The starting design was a 65-residue minibinder of three helices, set against adenosylcobinamide kinase from Bacillota.

Target sequence: MILIVGGTFQGKKAFAEKLLNEKREDFTDGTSCAFSDIYHAKVLFHFHEYIRRMLEQEMSVQDLAEQLWMRNPDLVLISNELGYGVVPMDVFDRNYRETTGRVCTEIASEADAVYRVVCGIGTKIK

Starting design: GISEEERALFYAVAEDYRLLMQDFLQNGGPEEDIAFLKEMNAEIEAAKKSPELMKKLVDEFKANQ

Structure prediction before any mutation:
């Protein structure tokens, strides 16, 4: 698996297209896809929103990283980095931020590569 | 035109580009990245003077998230 992270509006999708020689039209949108689509996707962007949707549906994310390794080991994930700025006062949003960070850390620990994108420039950090 | 929200997005992203260019000029970076940052910062500066260019850049920032 490959993980591509960065802040909002940093150009992560454009970087992924160049890195993978894939068209963004073929990427799976984590905001709207069926939950099962992640196990057949080549590239899924908005992974943080996919996690948010799982939490809104009271789905467990405890085994998500392991399930991705077992069922779709070649998946490329694109996610916003959550954890910059003001800590949310809402309990759900704090849990969402912390949970997304933990899942992405688990994925990053076993990923073949991790890239961070800043202003359209991708840097391999693993 | 351009909404207040989109204008705020433009200036937030513009600041990121400015700071990264300063960092690369001060601390070094690949020549092609420095050239890209110089070109983007010039385009951003032109867009500050043109609502049409500013809207176009904002649309690109949103599209490439």
């Amino acid at each position: 698996m490959i993980l591509i992270v960065g802040g909002t509006f940093q150009g992560k999708k454009a970087f992924a297209e160049k890195l993978l020689n894939e068209k963004r039209e073929d990427f799976t949108d984590g905001t709207s896809c069926a939950f099962s689509d992640i196990y057949h996707a080549k590239v899924l962007f908005h992974f943080h929103e996919y996690i948010r949707r799982m939490l809104e549906q009271e789905m467990s994310v405890q085994d998500l990283a392991e399930q991705l390794w077992m069922r779709n080991p070649d998946l490329v994930l694109i996610s916003n980095e959550l954890g910059y700025g003001v800590v949310p006062m809402d309990v759900f949003d704090r849990n969402y931020r912390e949970t997304t960070g933990r899942v992405c850390t688990e994925i990053a620990s076993e990923a073949d590569a991790v890239y961070r994108v800043v202003c359209g420039i991708g840097t391999k950090i693993k | 035109g351009i909404s207040e929200e989109e204008r705020a997005l433009f200036y937030a992203v513009a600041e990121d580009y400015r700071l990264l260019m300063q960092d690369f000029l001060q601390n070094g970076g690949p020549e092609e990245d420095i050239a890209f940052l110089k070109e983007m910062n010039a385009e951003i500066e032109a867009a500050k003077k043109s609502p049409e260019l500013m809207k176009k850049l904002v649309d690109e920032f949103k599209a490439n998230q």

The binder spanned two patches of the target. At the first, L9 of helix 1 rested on target F9, and binder D16 hydrogen-bonded to target Q10. The binder's last three residues, A63, N64 and Q65, lay against target F9, K12, K13, A14 and R24. At the second patch, Y17 of helix 1 met target C119 and binder L20 covered target V118 and C119, while D33, F36 and L37 of helix 2 gathered around target I121.

All structures and effects on binding described here were computed with a predictive model, not measured.

## Q65D at the C-terminus

Computationally, the binder carrying Q65D bound more favorably than the starting design. The glutamine had rested on target F9 and used its own backbone to hydrogen-bond to target K12. The aspartate kept the F9 contact, hydrogen-bonded to the backbone of target F9, Q10, G11 and K12, and formed a salt bridge with K12. A run of backbone amides beside a lysine is a classic site for an anion, which probably explains the gain. This mutant became the template, the design on which further mutations were made.

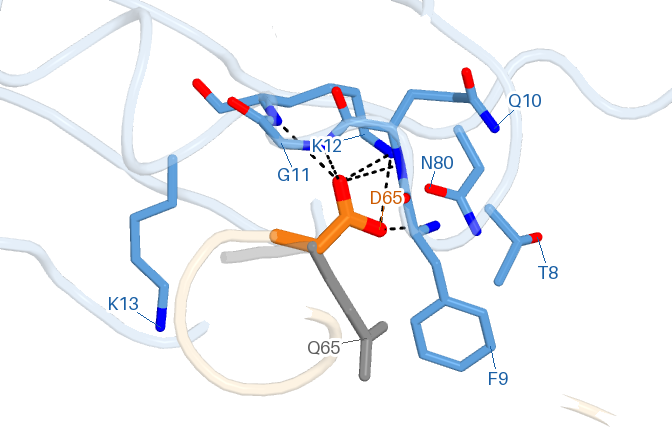
Q65D beside target residues T8 to K13, with the old side chain in gray, the new one in orange and the target's residues in blue. Each close-up shows one of several predicted models, with close polar atoms joined by dashes; the description keeps to bonds found in a majority of the models.

## N64F in helix 3

The N64F mutant was predicted to bind the target far less avidly than the template. Binder N64 had made backbone hydrogen bonds with target K12, K13 and A14, leaned on A14 and hydrogen-bonded to target R24. With phenylalanine, the binder could not be placed reliably. A bulky nonpolar group may be unable to settle into this polar site.

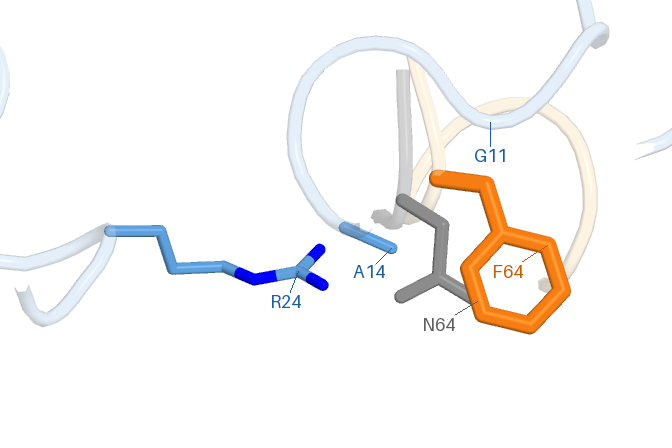
N64F with target G11, A14 and R24.

## D33R in helix 2

Predicted binding affinity following D33R turned out much lower than the template's. The aspartate had lain against target I121, and the arginine mutant gave no dependable binding geometry. The mutation reversed the charge and lengthened the side chain, but that single contact does not explain so large a loss.

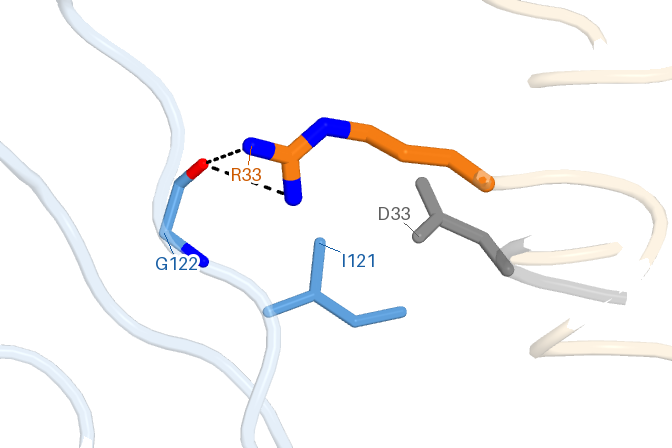
D33R with target I121 and G122.

## Y17M, F24I and A63L

Against the target, the variant with Y17M, F24I and A63L was modelled as a worse binder than the template. Binder M17 still met target C119, and L63 kept the backbone hydrogen bond to target R24, while I24 lost the phenylalanine's glancing touch on target I121. Elsewhere, binder L20 left target C119, although binder L9 reached target T8, and binder V58 and F61 reached target F9. Looser packing around C119 may have outweighed these additions, but no one mutation can be blamed.

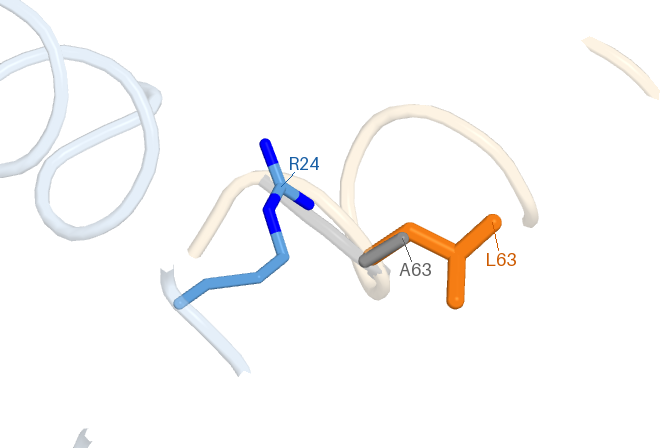
A63L with target R24.

## D16K, Y17W and L37A

Adding D16K, Y17W and L37A to the template was expected to make binding weaker. Binder K16 touched target Q10 without the aspartate's hydrogen bond, and W17 stayed on target C119. The short A37 no longer reached target I121, and binder L20 lost target V118. Either the missing polar bond or the thinner hydrophobic cover could have contributed.

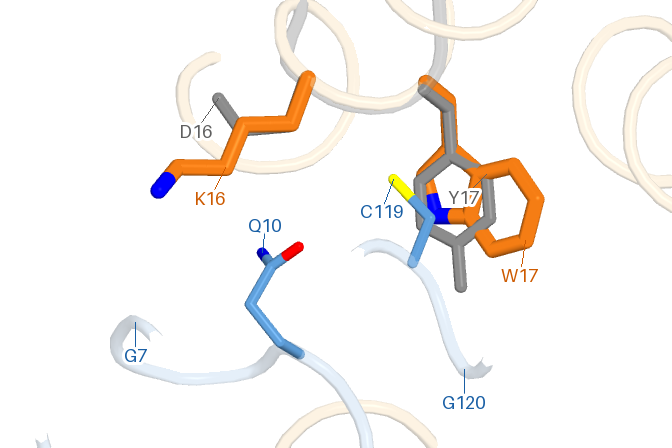
D16K and Y17W with target G7, Q10, C119 and G120.

## D65N at the C-terminus

Computationally, the binder carrying D65N compared unfavorably with the template. Asparagine still rested on target F9, but of the hydrogen bonds to the target's backbone only the one to F9 survived, and the salt bridge to target K12 became a hydrogen bond. Since the two side chains are almost the same size, this points to the charged carboxylate as the source of aspartate's advantage.

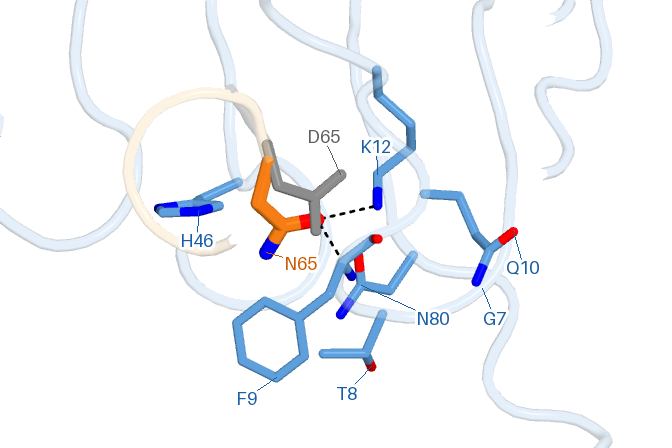
D65N with target F9, Q10, K12 and their neighbours.

## D16W in helix 1

The D16W mutant was expected to bind much less avidly than the template. Binder D16 had hydrogen-bonded to target Q10, and with tryptophan there was no trustworthy complex to inspect. Together with the earlier mutant containing D16K, this suggests that a small hydrogen-bond acceptor suits the position.

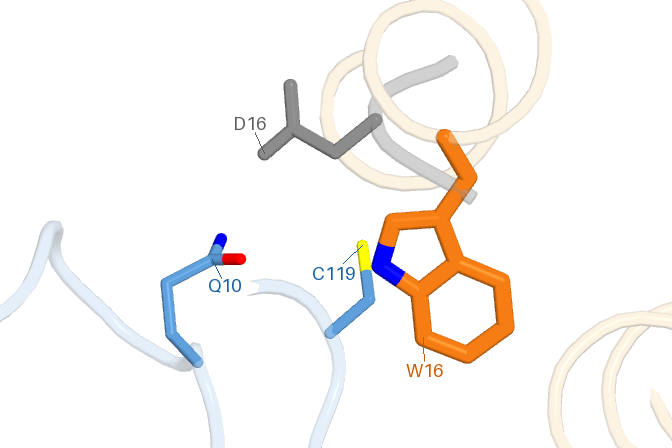
D16W laid onto the template's pose, with target Q10 and C119.

## V58F in helix 3

Computed affinity following V58F came out higher than the template's. Valine had made no lasting contact with the target, whereas phenylalanine reached target F9. The larger ring probably filled a gap and buried more of that aromatic side chain. V58F joined Q65D in the template.

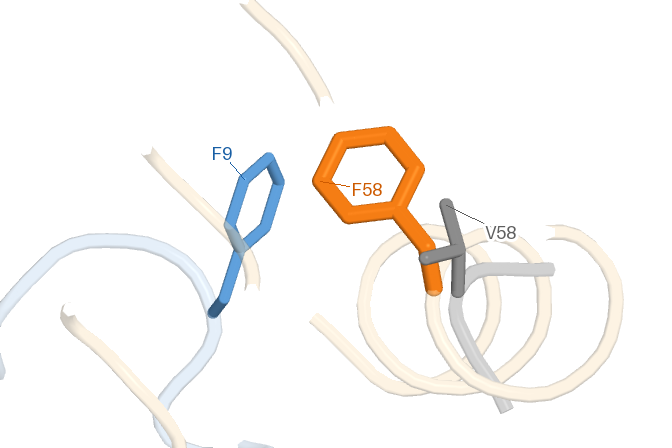
V58F with target F9.

## L37F in helix 2

For this target, the L37F variant was predicted to be a far worse binder than the new template. Leucine had touched target I121, and phenylalanine touched both I121 and C119, so the contacts alone do not account for the drop. A rigid ring may fit poorly where two binder helices meet the target.

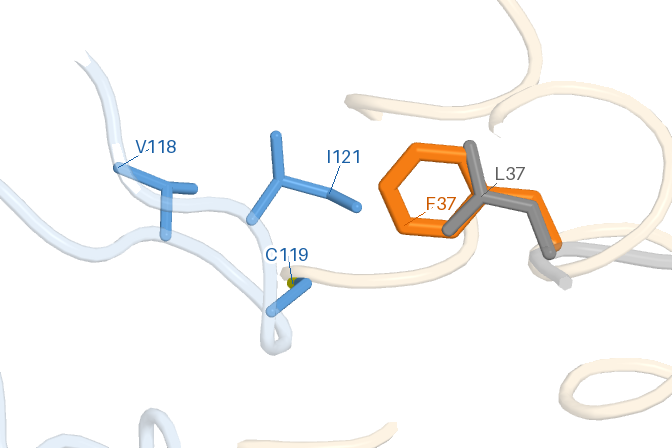
L37F with target V118, C119 and I121.

## G29A between helices 1 and 2

Adding G29A to the binder made essentially no difference to predicted binding. Neither glycine nor alanine engaged the target from this loop. Binder F24 settled onto target I121 and binder F36 onto target G120, without evident benefit, and the template kept its glycine.

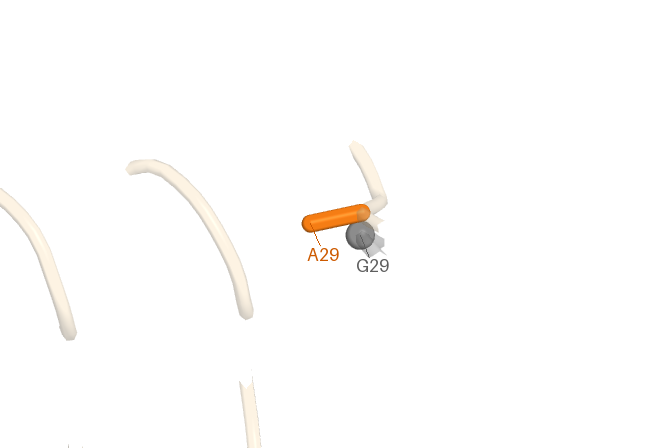
G29A, with no target residue near enough to be drawn.

## L37W in helix 2

Computationally, the binder carrying L37W bound far less favorably than the template. Tryptophan kept leucine's contact with target I121, while binder F36 gained target G120 and the backbone of binder A63 bonded to target K13. As with L37F, added contacts accompanied a poorer result, again suggesting that the position has little tolerance for aromatic bulk.

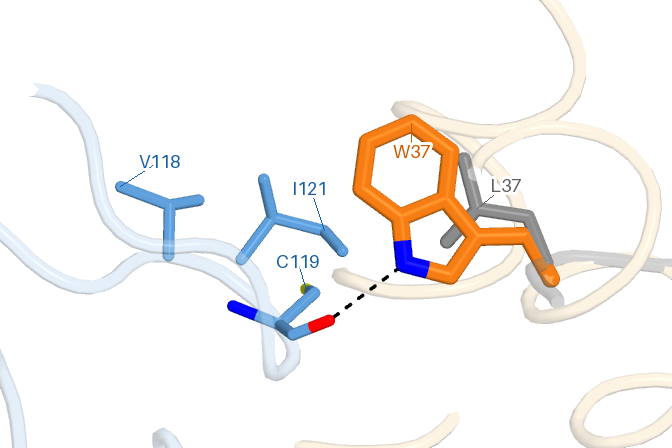
L37W with target V118, C119 and I121.

## N64L in helix 3

The N64L mutant was predicted to hold the target much less avidly than the template, and its placement was uncertain. Leucine is close to asparagine in size but cannot offer a side-chain hydrogen bond to target R24. Lost polarity is therefore a likelier common cause than bulk for the N64L and N64F results.

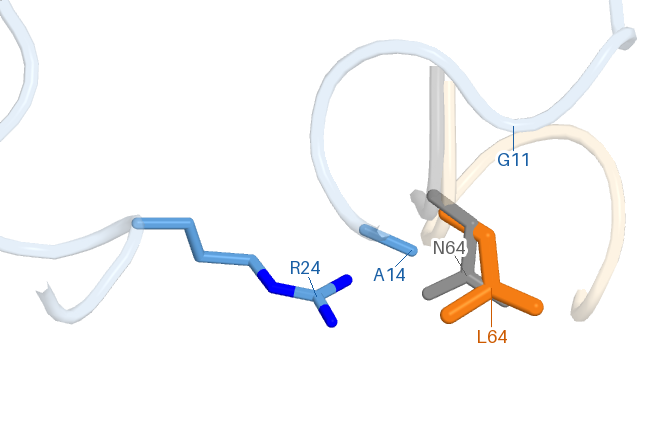
N64L with target G11, A14 and R24.

## D33P in helix 2

Modelled affinity following D33P fell far below the template's. Proline touched target I121 just as aspartate had, leaving no lost contact to blame. Proline can distort a helix, but arginine also fared badly here, so the aspartate itself may matter, perhaps by stabilizing the start of helix 2.

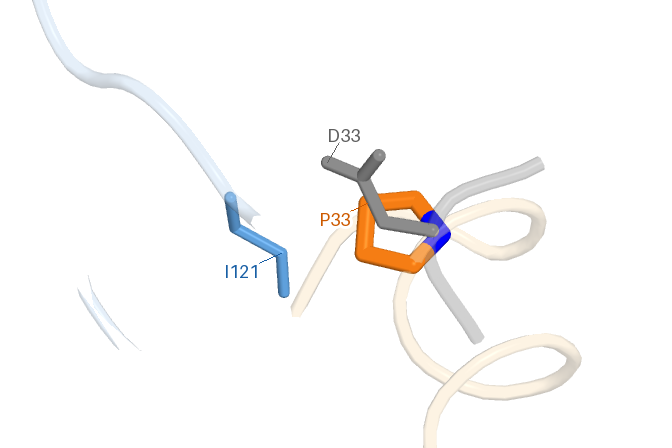
D33P with target I121.

## V13Y, L20A and A63K

The variant with V13Y, L20A and A63K was computed to be a much poorer binder than the template. Binder V13 had rested on target F9, and tyrosine extended that contact to target T8, while binder L9 came off F9. Binder A20 retained target C119 but lost V118, and binder K63 kept the backbone bond to target R24. Crowding near F9 and uncovering V118 are both plausible causes, which this mutant could not separate.

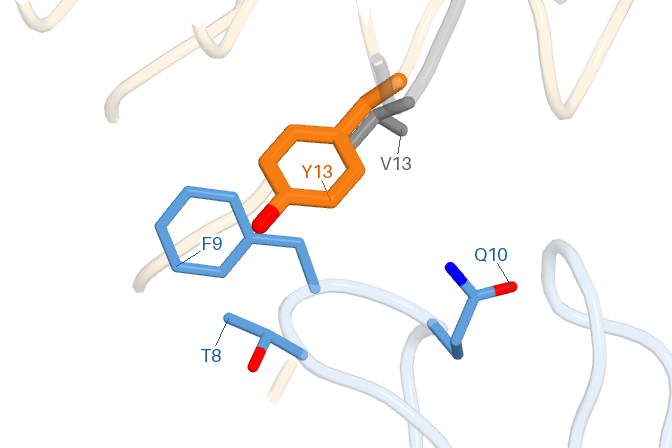
V13Y with target T8, F9 and Q10.

## F36I in helix 2

Putting F36I into the template was expected to make binding far weaker. Phenylalanine had lain against target I121, whereas isoleucine made no consistent contact with the target. Hydrophobicity alone was apparently insufficient without the reach of the ring.

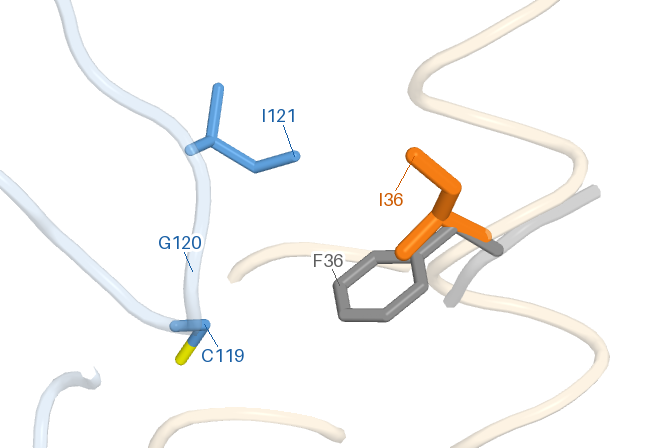
F36I with target C119, G120 and I121.

## L9W, L37Y and D65F

Computationally, the binder carrying L9W, L37Y and D65F compared very unfavorably with the template. No reliable pose emerged to show what became of the two leucines' contacts with target F9 and I121. The mutant removed the carboxylate that had gripped target residues F9 to K12 and put another aromatic at binder position 37. Both were likely liabilities, though the share of each mutation remained unknown.

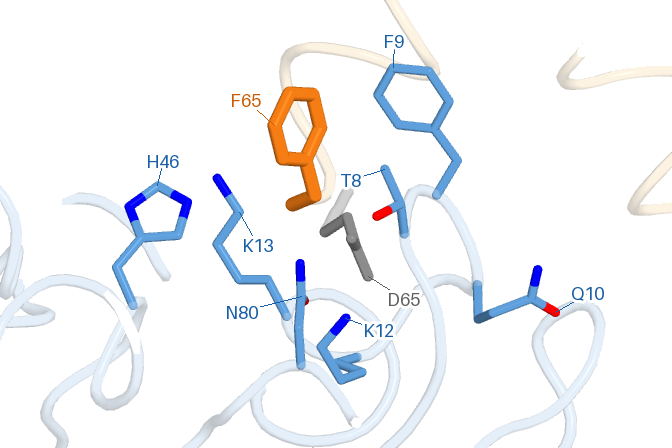
D65F with target F9, Q10, K12 and surrounding residues.

## L9A, F24M and F36Y

The mutant with L9A, F24M and F36Y was predicted to bind more avidly than the template. Binder Y36 preserved the ring's contact with target I121 and added a hydrogen bond to the backbone of target C119. Binder A9 only grazed target F9, where leucine had packed, and M24 brushed target I121 as lightly as phenylalanine had. The new hydrogen bond is a plausible contributor, but F36Y was never tested alone. All three mutations entered the template.

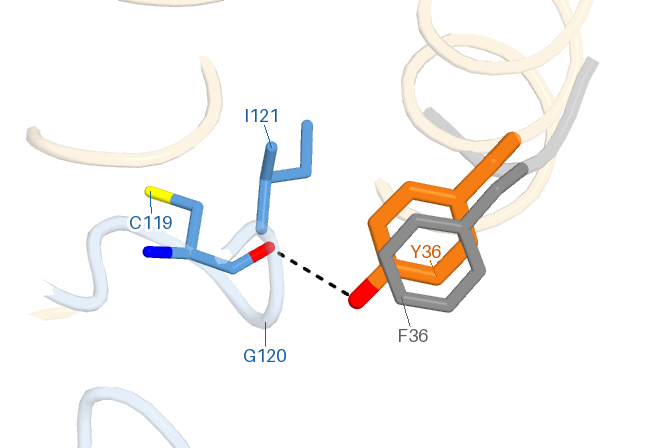
F36Y with target C119, G120 and I121.

## Y17V in helix 1

Predicted affinity following Y17V turned out far lower than that of the updated template. Valine still touched target C119, and binder A9 closed onto target F9, but binder Y36 lost its hydrogen bond to the C119 backbone. The tyrosine at position 17 may help to organize this patch, consistent with the losses in the combinations containing Y17M and Y17W. The template kept Y17.

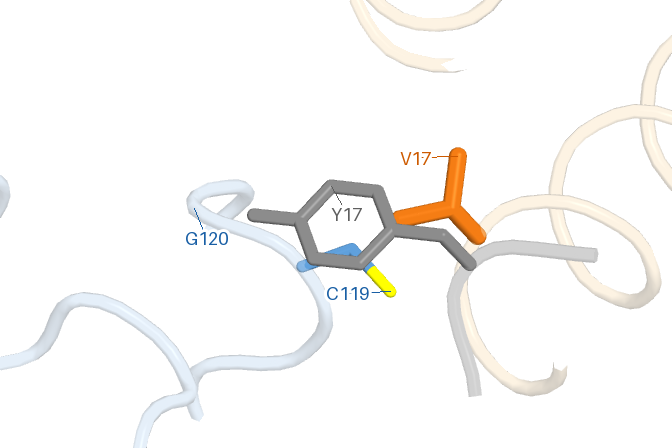
Y17V with target C119 and G120.

## The final design and what the target favors

The best design carried L9A, F24M, F36Y, V58F and Q65D. It was predicted to bind far better than the starting design, and its interface was modelled with confidence.

Final design: GISEEERAAFYAVAEDYRLLMQDMLQNGGPEEDIAYLKEMNAEIEAAKKSPELMKKLFDEFKAND

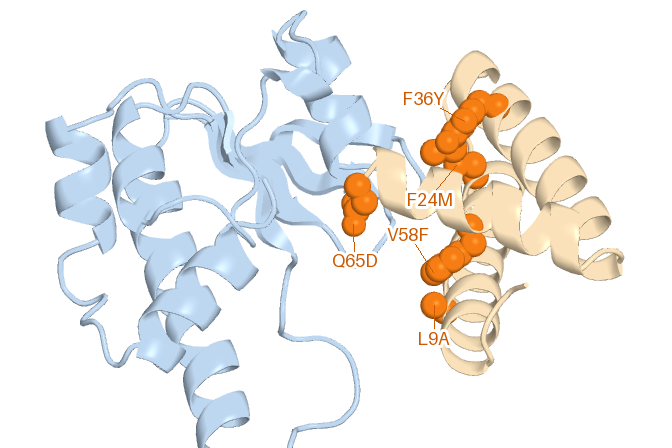
The final complex, with the target in pale blue, the binder in pale orange and the side chains that differ from the start as orange spheres.

At the first patch, the predictions favor a polar anchor with hydrophobic cover beside it. Binder position 65 is best served by aspartate, which engages the backbone of target F9 to K12 and the charge of K12. Position 64 favors asparagine, bonded to target K12 to A14 and to R24, and position 16 favors aspartate facing target Q10. Target F9 is best covered by a phenylalanine at binder position 58, alongside binder V13 and K62. Binder position 63 works through its backbone.

Along target V118 to I121, the predictions favor closely fitted packing from binder Y17, L20, D33 and L37, with an aromatic ring at position 36, where tyrosine can also bond to the target's backbone. They argue against aromatics at binder position 37, nonpolar residues at 64, a neutral residue at 65, arginine or proline at 33, tryptophan at 16, and shorter branched side chains at 17 and 36. Extra contacts alone were a poor guide, and every predicted gain came with the polar anchor preserved or strengthened.